Interviewer: How does a small protein grip a helical surface where greasy leucines and isoleucines lie among polar glutamines and serines? That is the problem posed by this MerR family transcriptional regulator from Cyanophyceae.

The target sequence, possibly a single domain, is: MPKLLQIGELAKQAGLSIRTLRYYDEIGLLMPSHRTEAEYRLYSEADIARLQQILSLPQLGFALKEIRQCLENPDFSLGNVINLHLARLQEQMAV

The starting binder, 82 residues long, is: SDSRLYRDLRALNEFVDAAAGNPEYVRKGVFIFRFLVGLAMVQPTSDDEKRMIRRILRKLERIAEPDLAPVLRQVRRHVDGL

Predicted starting complex, target first:
Amino acid sequence: MPKLLQIGELAKQAGLSIRTLRYYDEIGLLMPSHRTEAEYRLYSEADIARLQQILSLPQLGFALKEIRQCLENPDFSLGNVINLHLARLQEQMAV
Amino acid sequence: SDSRLYRDLRALNEFVDAAAGNPEYVRKGVFIFRFLVGLAMVQPTSDDEKRMIRRILRKLERIAEPDLAPVLRQVRRHVDGL
């Protein structure tokens, strides 16, 4: 059974405010895939997965504007980020 | 097969091994991992990719600082659904 969350449930799970999730919807960064008959937002597993990506990139130094760009770019990959940090770590170990 | 996700997971696995004992680098590994799990949730994911994901998760759970435990618990829920 696919899991659909209302905005309050998703906010609680993700440690975000409802206002933040509304803002993501308003700017098109994370739009709910479904709505109830009463027009309440419903978030699918794919929406939850995208939210995981959105929340991770700021912790790696990406600004919100960059996050949209990264997620919309089919060539975007964290491989370059991983390799950059690995190289820096290996440099520290060689010293 | 040799997917981009699998290559990134292998690189992350190597990164996590090298990062052990360095909290700032382990922290980066946790957030890279959360991003990659998000990708795994929305595309076909091979048995090799799932095994690597679970391996990396177990490593991170052992070495990450306590303030990252809530993040890893959330990520584990998603990993368990793969």
């Amino acid at each position: 059974m696919p899991k659909l969350l209302q905005i309050g449930e998703l906010a609680k799970q993700a440690g975000l405010s409802i206002r933040t999730l509304r803002y993501y919807d308003e700017i098109g960064l994370l739009m709910p895939s479904h709505r109830t008959e009463a027009e309440y937002r419903l978030y699918s597993e794919a929406d939850i997965a995208r939210l995981q990506q959105i929340l991770s990139l700021p912790q790696l130094g990406f600004a919100l504007k960059e996050i949209r760009q990264c997620l919309e770019n089919p060539d975007f990959s964290l491989g370059n980020v991983i390799n950059l940090h690995l190289a820096r770590l290996q440099e520290q170990m060689a010293v | 097969s040799d997917s981009r996700l699998y290559r990134d997971l292998r690189a992350l696995n190597e990164f996590v091994d090298a990062a052990a004992g360095n909290p700032e680098y382990v922290r980066k590994g946790v957030f890279i991992f959360r991003f990659l799990v998000g990708l795994a949730m929305v595309q076909p994911t091979s048995d090799d990719e799932k095994r690597m994901i679970r391996r990396i998760l177990r490593k991170l759970e052992r070495i990450a600082e306590p303030d990252l435990a809530p993040v890893l618990r959330q990520v584990r829920r998603h990993v368990d659904g793969l």

Designer: It has to cover the hydrocarbon without stranding polar groups. Every structure and outcome here is computed, with nothing measured in an assay. Each design makes swaps in the parent sequence, meaning the best binder so far.

Interviewer: How does alanine in place of Gly38 rank against the parent sequence?

Designer: The parent is predicted to bind far more strongly. Gly38, in helix 2, only grazes the target's Ala49, Gln52 and Gln53. With the added methyl group the binder has no reliable placement, so the cause is unclear. Glycine stays.

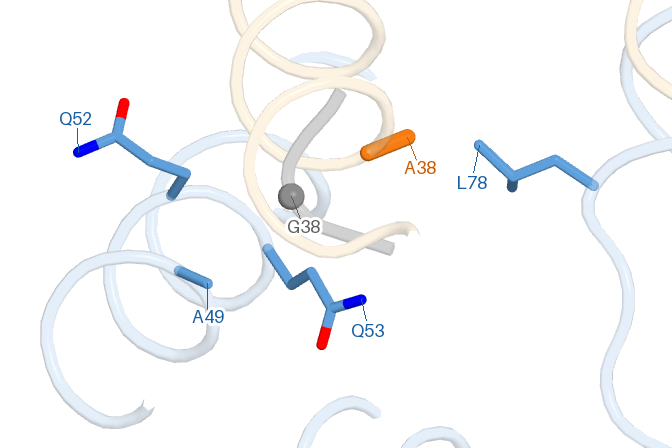
Alanine in place of Gly38, overlaid on the parent's pose near target Ala49, Gln52 and Gln53, with the old side chain gray, the new orange and target residues blue. Here and below, any dashes link polar atoms that lie close in one sampled model; the text follows the consensus of the predictions, so the two can differ.

Interviewer: Does valine in place of Glu14 gain affinity?

Designer: No, predicted affinity falls sharply. Glu14, in helix 1, rests against the target's Leu86, while the variant finds no convincing pose. Valine's poor fit to helices may contribute.

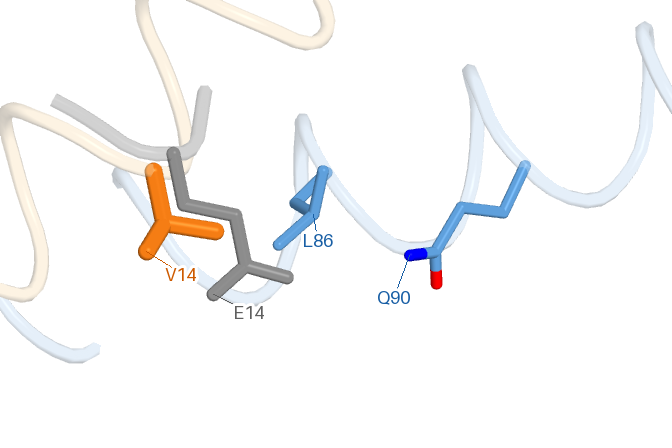
Valine in place of Glu14, overlaid on the parent's pose near target Leu86 and Gln90.

Interviewer: What about valine in place of Met41, with tryptophan in place of Val42?

Designer: Computed binding becomes less favorable. In helix 2, position 41 still meets the target's Ala49, while position 42 trades packing against target Ala46 for a hydrogen bond to Gln53. New contacts appear elsewhere too, but binder Arg34 leaves target Leu55. Neither swap can be blamed alone, and both are dropped.

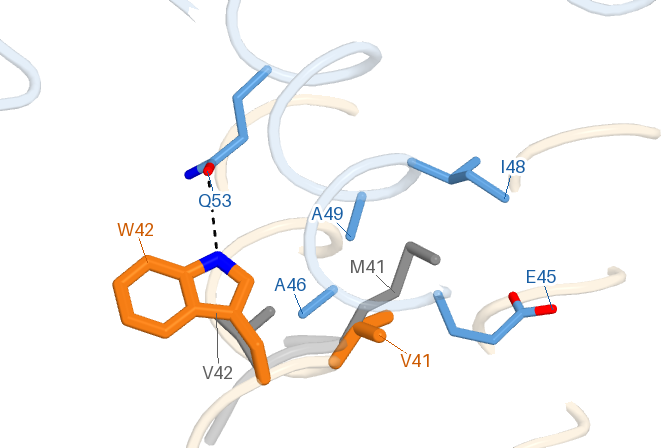
Valine in place of Met41 and tryptophan in place of Val42, near target Ala46, Ala49 and Gln53.

Interviewer: Is histidine in place of Phe31, with valine in place of Thr45, an upgrade?

Designer: Yes, a predicted upgrade, and both carry forward. His31, in helix 2, keeps phenylalanine's contacts with the target's Gln59 and Leu60 and adds Ser56. A smaller, polar ring may suit that partly polar patch. Binder Arg34 shifts its hydrogen bonding to target Gln52, which binder His78 now bonds with too. Loop position 45 makes no lasting contact either way, but its share cannot be separated out.

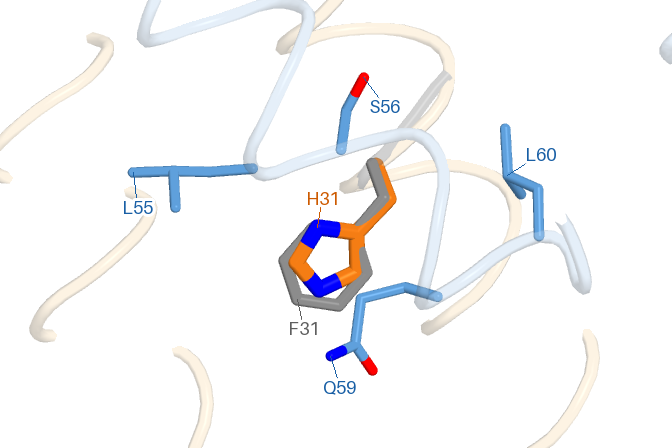
Histidine in place of Phe31, near target Ser56, Gln59 and Leu60.

Interviewer: What is expected from phenylalanine in place of Arg4, with methionine in place of Leu12?

Designer: Probably much weaker binding. In helix 1, Arg4 hydrogen-bonds to the backbone of target Phe76, and Leu12 brushes target Ile82. Phenylalanine cannot make that bond, but with two swaps and no trustworthy pose, this is only a possible cause.

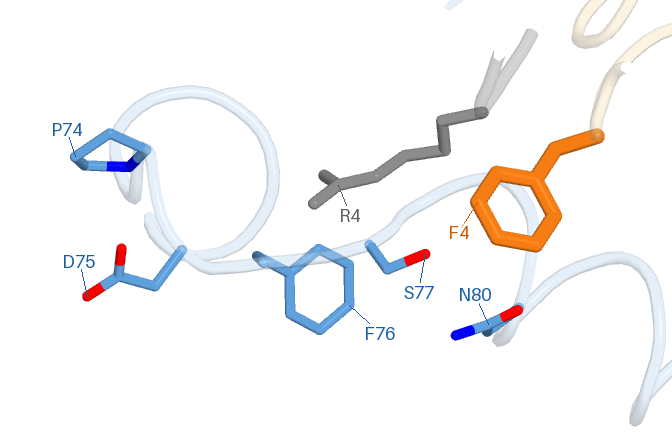
Phenylalanine in place of Arg4, near target Pro74, Asp75 and Phe76.

Interviewer: Which binds more strongly, the parent or a design with leucine in place of Phe15?

Designer: The variant is predicted to, and becomes the parent sequence. Leu15, in helix 1, retains the ring's contacts with the target's His85 and Leu86 and also reaches Ile82. Its branched shape may nest better against that helix.

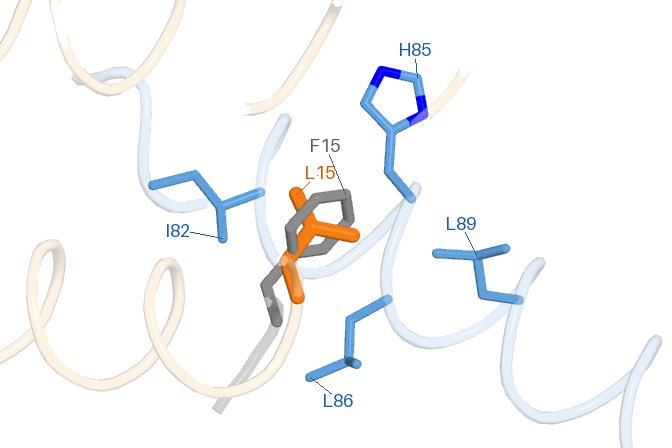
Leucine in place of Phe15, near target Ile82, His85 and Leu86.

Interviewer: On this parent, does alanine in place of Gly38 raise affinity?

Designer: Yes, modelled affinity improves, and the swap is kept. Alanine settles against the target's Ala49 and Gln53, which glycine hardly reached, and plausibly fills a small gap. The same swap fares very badly before His31, Val45 and Leu15 are present, so background matters, though the contacts don't show why.

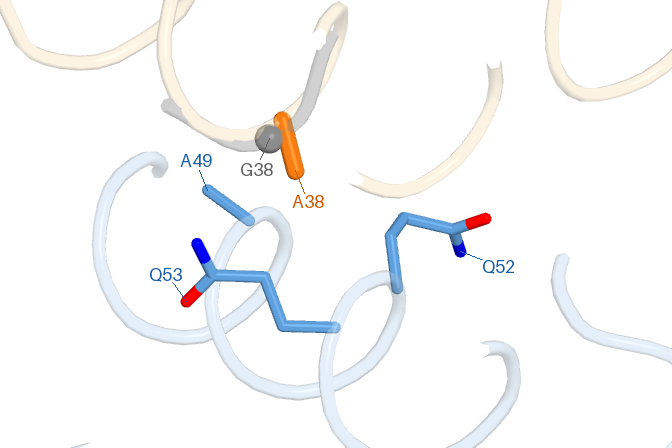
Alanine in place of Gly38, near target Ala49, Gln52 and Gln53.

Interviewer: How does arginine in place of Glu14 affect the favorability of binding?

Designer: It is essentially unaffected in the prediction, so glutamate stays. Arginine lies against the target's Leu86, which glutamate only skims in this parent. The sign of the charge seems to matter little here.

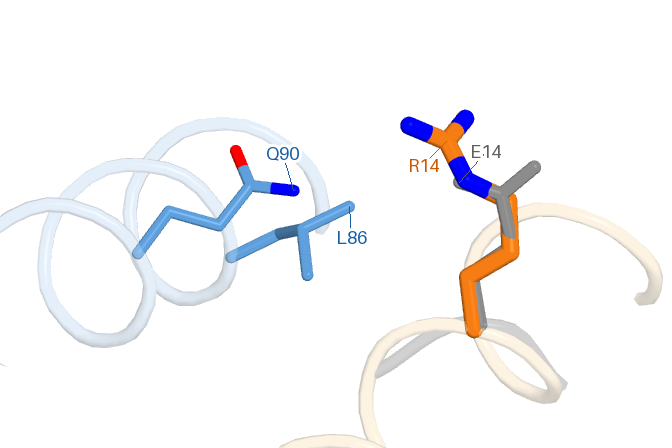
Arginine in place of Glu14, near target Leu86 and Gln90.

Interviewer: Is threonine in place of Leu39 an upgrade?

Designer: More of a predicted sidegrade, and it is not kept. This helix 2 position goes from a faint contact with target Gln53 to a hydrogen bond. That bond may only repay the cost of taking polar groups out of water.

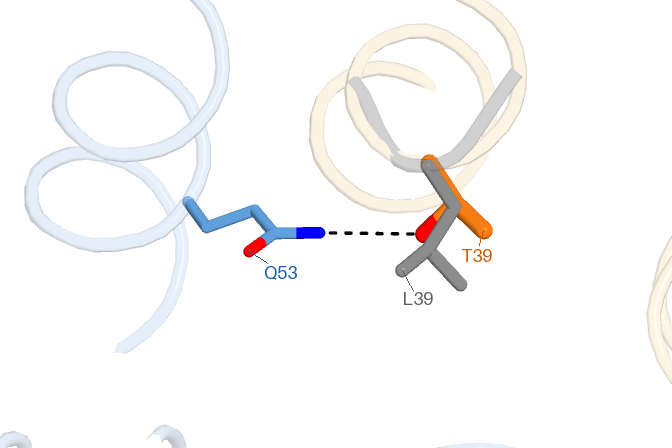
Threonine in place of Leu39, near target Gln53.

Interviewer: What should come of methionine in place of Ala11, with arginine in place of Tyr25?

Designer: Greatly diminished binding is expected. Position 11, in helix 1, moves from the target's Ile82 to Leu86. Position 25, in helix 2, leaves target His85, keeps Leu89 and reaches Gln92 and Met93. Binder Leu15 and Lys28 also lose target His85. Together the swaps seem to slide the binder along that helix.

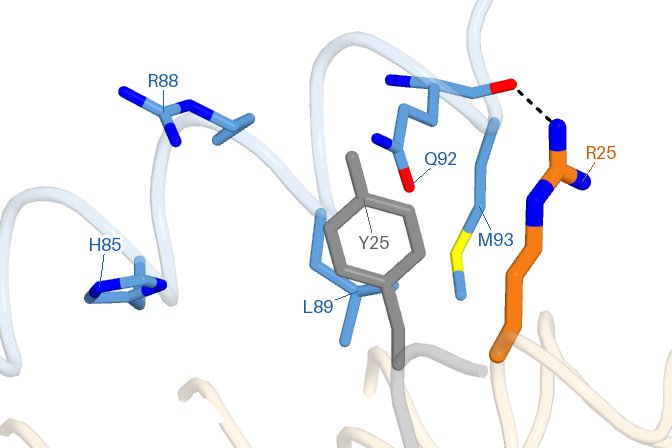
Arginine in place of Tyr25, near target His85, Leu89, Gln92 and Met93.

Interviewer: How does glycine in place of Asp67 compare with the parent?

Designer: Their predicted binding looks equivalent. Neither residue, in helix 4, holds a contact with the target. Binder Arg27 gains a hydrogen bond to target Gln59 without evident benefit, and the parent stands.

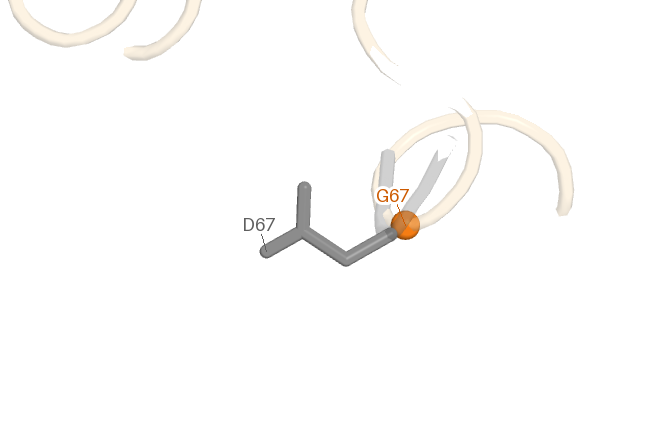
Glycine in place of Asp67, with no target residue close enough to draw.

Interviewer: Does leucine in place of Phe33 add affinity?

Designer: No, computed affinity is about unchanged, so phenylalanine remains. Although helix 2 supplies much of the interface, neither side chain at this position steadily engages the target.

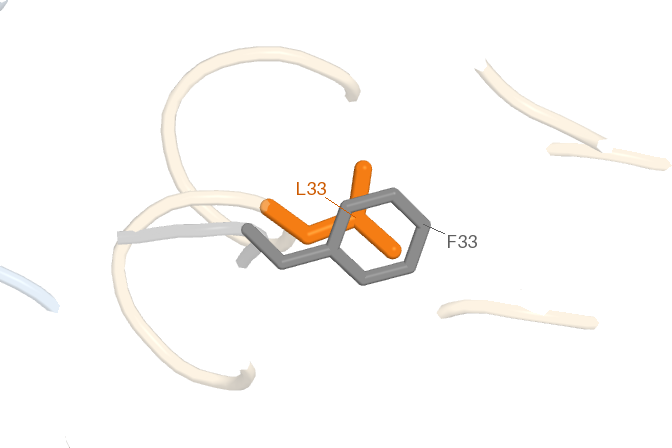
Leucine in place of Phe33, with no target residue close enough to draw.

Interviewer: How does binding respond to glutamate in place of Asp8, with alanine in place of Leu12?

Designer: It is modelled as about equally favorable. In helix 1, the longer acid exchanges packing against target Ile82 for a hydrogen bond to the backbone of Gly79, possibly an even trade. Position 12 just grazes target Ile82 with either residue. Neither swap is retained.

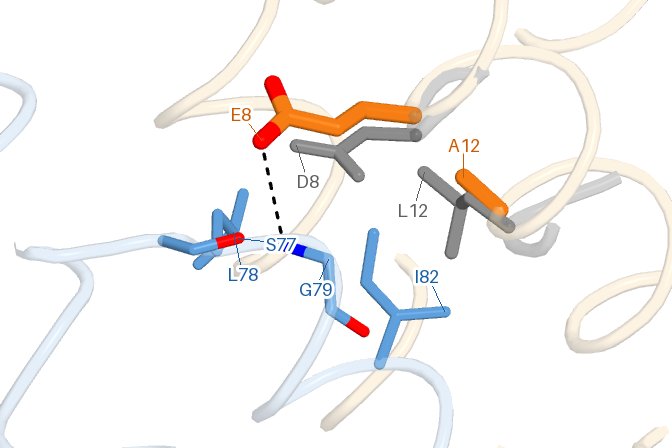
Glutamate in place of Asp8 and alanine in place of Leu12, near target Gly79 and Ile82.

Interviewer: Is phenylalanine in place of both Tyr25 and Leu36 an upgrade?

Designer: No, a predicted downgrade. Phe25 keeps the target's His85 and Leu89 and adds Arg88. Phe36, also in helix 2, presses against target Leu78 and Ile82, where leucine only brushed Ile82. The lost hydroxyl or the added bulk might be responsible, but the contacts don't settle it.

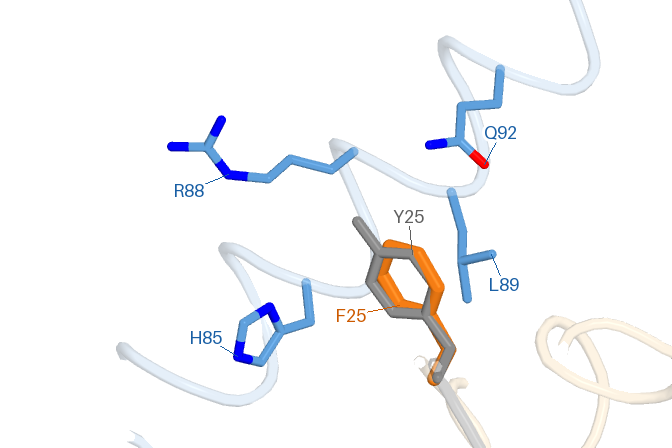
Phenylalanine in place of Tyr25, near target His85, Arg88 and Leu89.

Interviewer: What is expected from glutamate in place of Asp8, with glycine in place of Asp67?

Designer: Probably unchanged binding, so the parent stays. Glu8 gives up the target's Ile82 and hydrogen-bonds to its Ser77 and the backbone of Gly79, while position 67 still has no lasting contact. Again, extra hydrogen bonds bring no clear advantage.

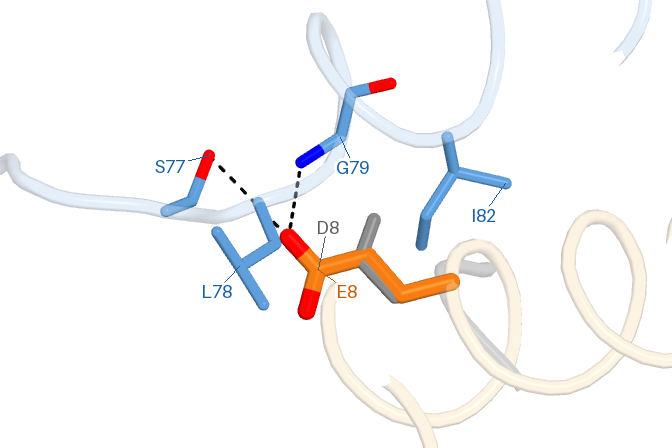
Glutamate in place of Asp8, near target Ser77, Gly79 and Ile82.

Interviewer: How does methionine in place of Leu15, with leucine in place of Ala38, rank?

Designer: The parent is predicted to bind far more strongly. Its Leu15 meets target Ile82, His85 and Leu86, and its Ala38 meets target Ala49 and Gln53, whereas the variant cannot be placed with confidence. Leucine may overfill the space at 38, though methionine could also be at fault.

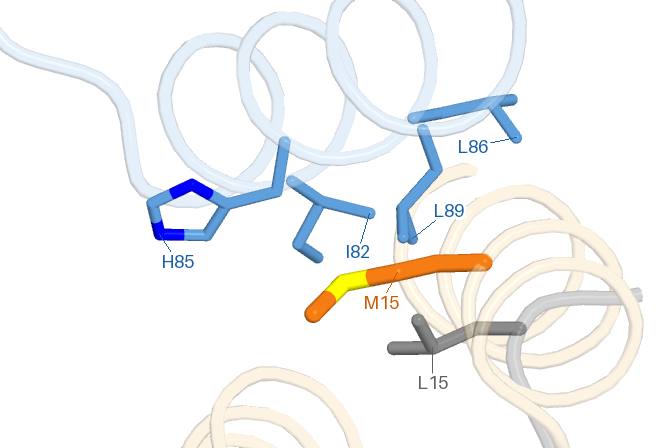
Methionine in place of Leu15, near target Ile82, His85 and Leu86.

Interviewer: Which design is best overall?

Designer: The one carrying Leu15, His31, Ala38 and Val45. It is predicted to bind far better than the start, with a confidently modelled interface.

Its sequence is: SDSRLYRDLRALNELVDAAAGNPEYVRKGVHIFRFLVALAMVQPVSDDEKRMIRRILRKLERIAEPDLAPVLRQVRRHVDGL

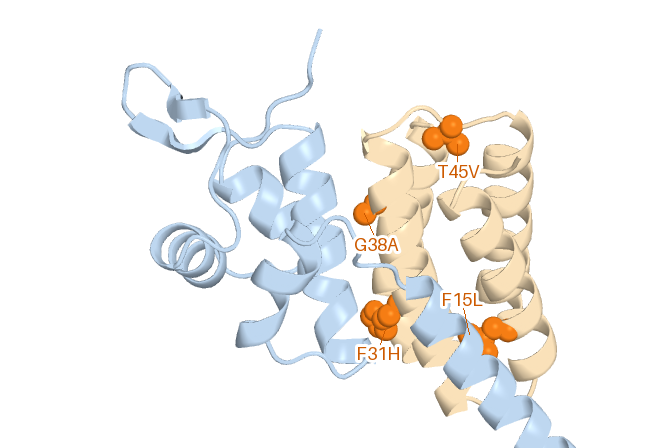
The final complex, with the target pale blue, the binder pale orange and side chains that differ from the start as orange spheres.

Interviewer: So what does this target want from a binder?

Designer: The predictions favor a hydrophobic center with polar edges. On helix 2, binder Ile32 and Phe35 cover the target's Leu57, Leu60, Leu71, Phe76 and Leu78, while binder Arg34 hydrogen-bonds to target Gln52, although none of those three positions is varied. Beside them, the favored residues are histidine at 31, seen only alongside Val45, and a small alanine at 38, which helps only with the other retained swaps present. Against the target's Ile82, His85, Leu86 and Leu89, the best design sets a small Ala11, an aliphatic Leu15 and an aromatic Tyr25.

The predictions disfavor valine at binder position 14, and the paired swaps that put more bulk at 11, 36, 38 or 42 or remove Arg4. Added hydrogen bonds at 8 or 39 earn little, as do swaps at the non-contacting positions 33 and 67.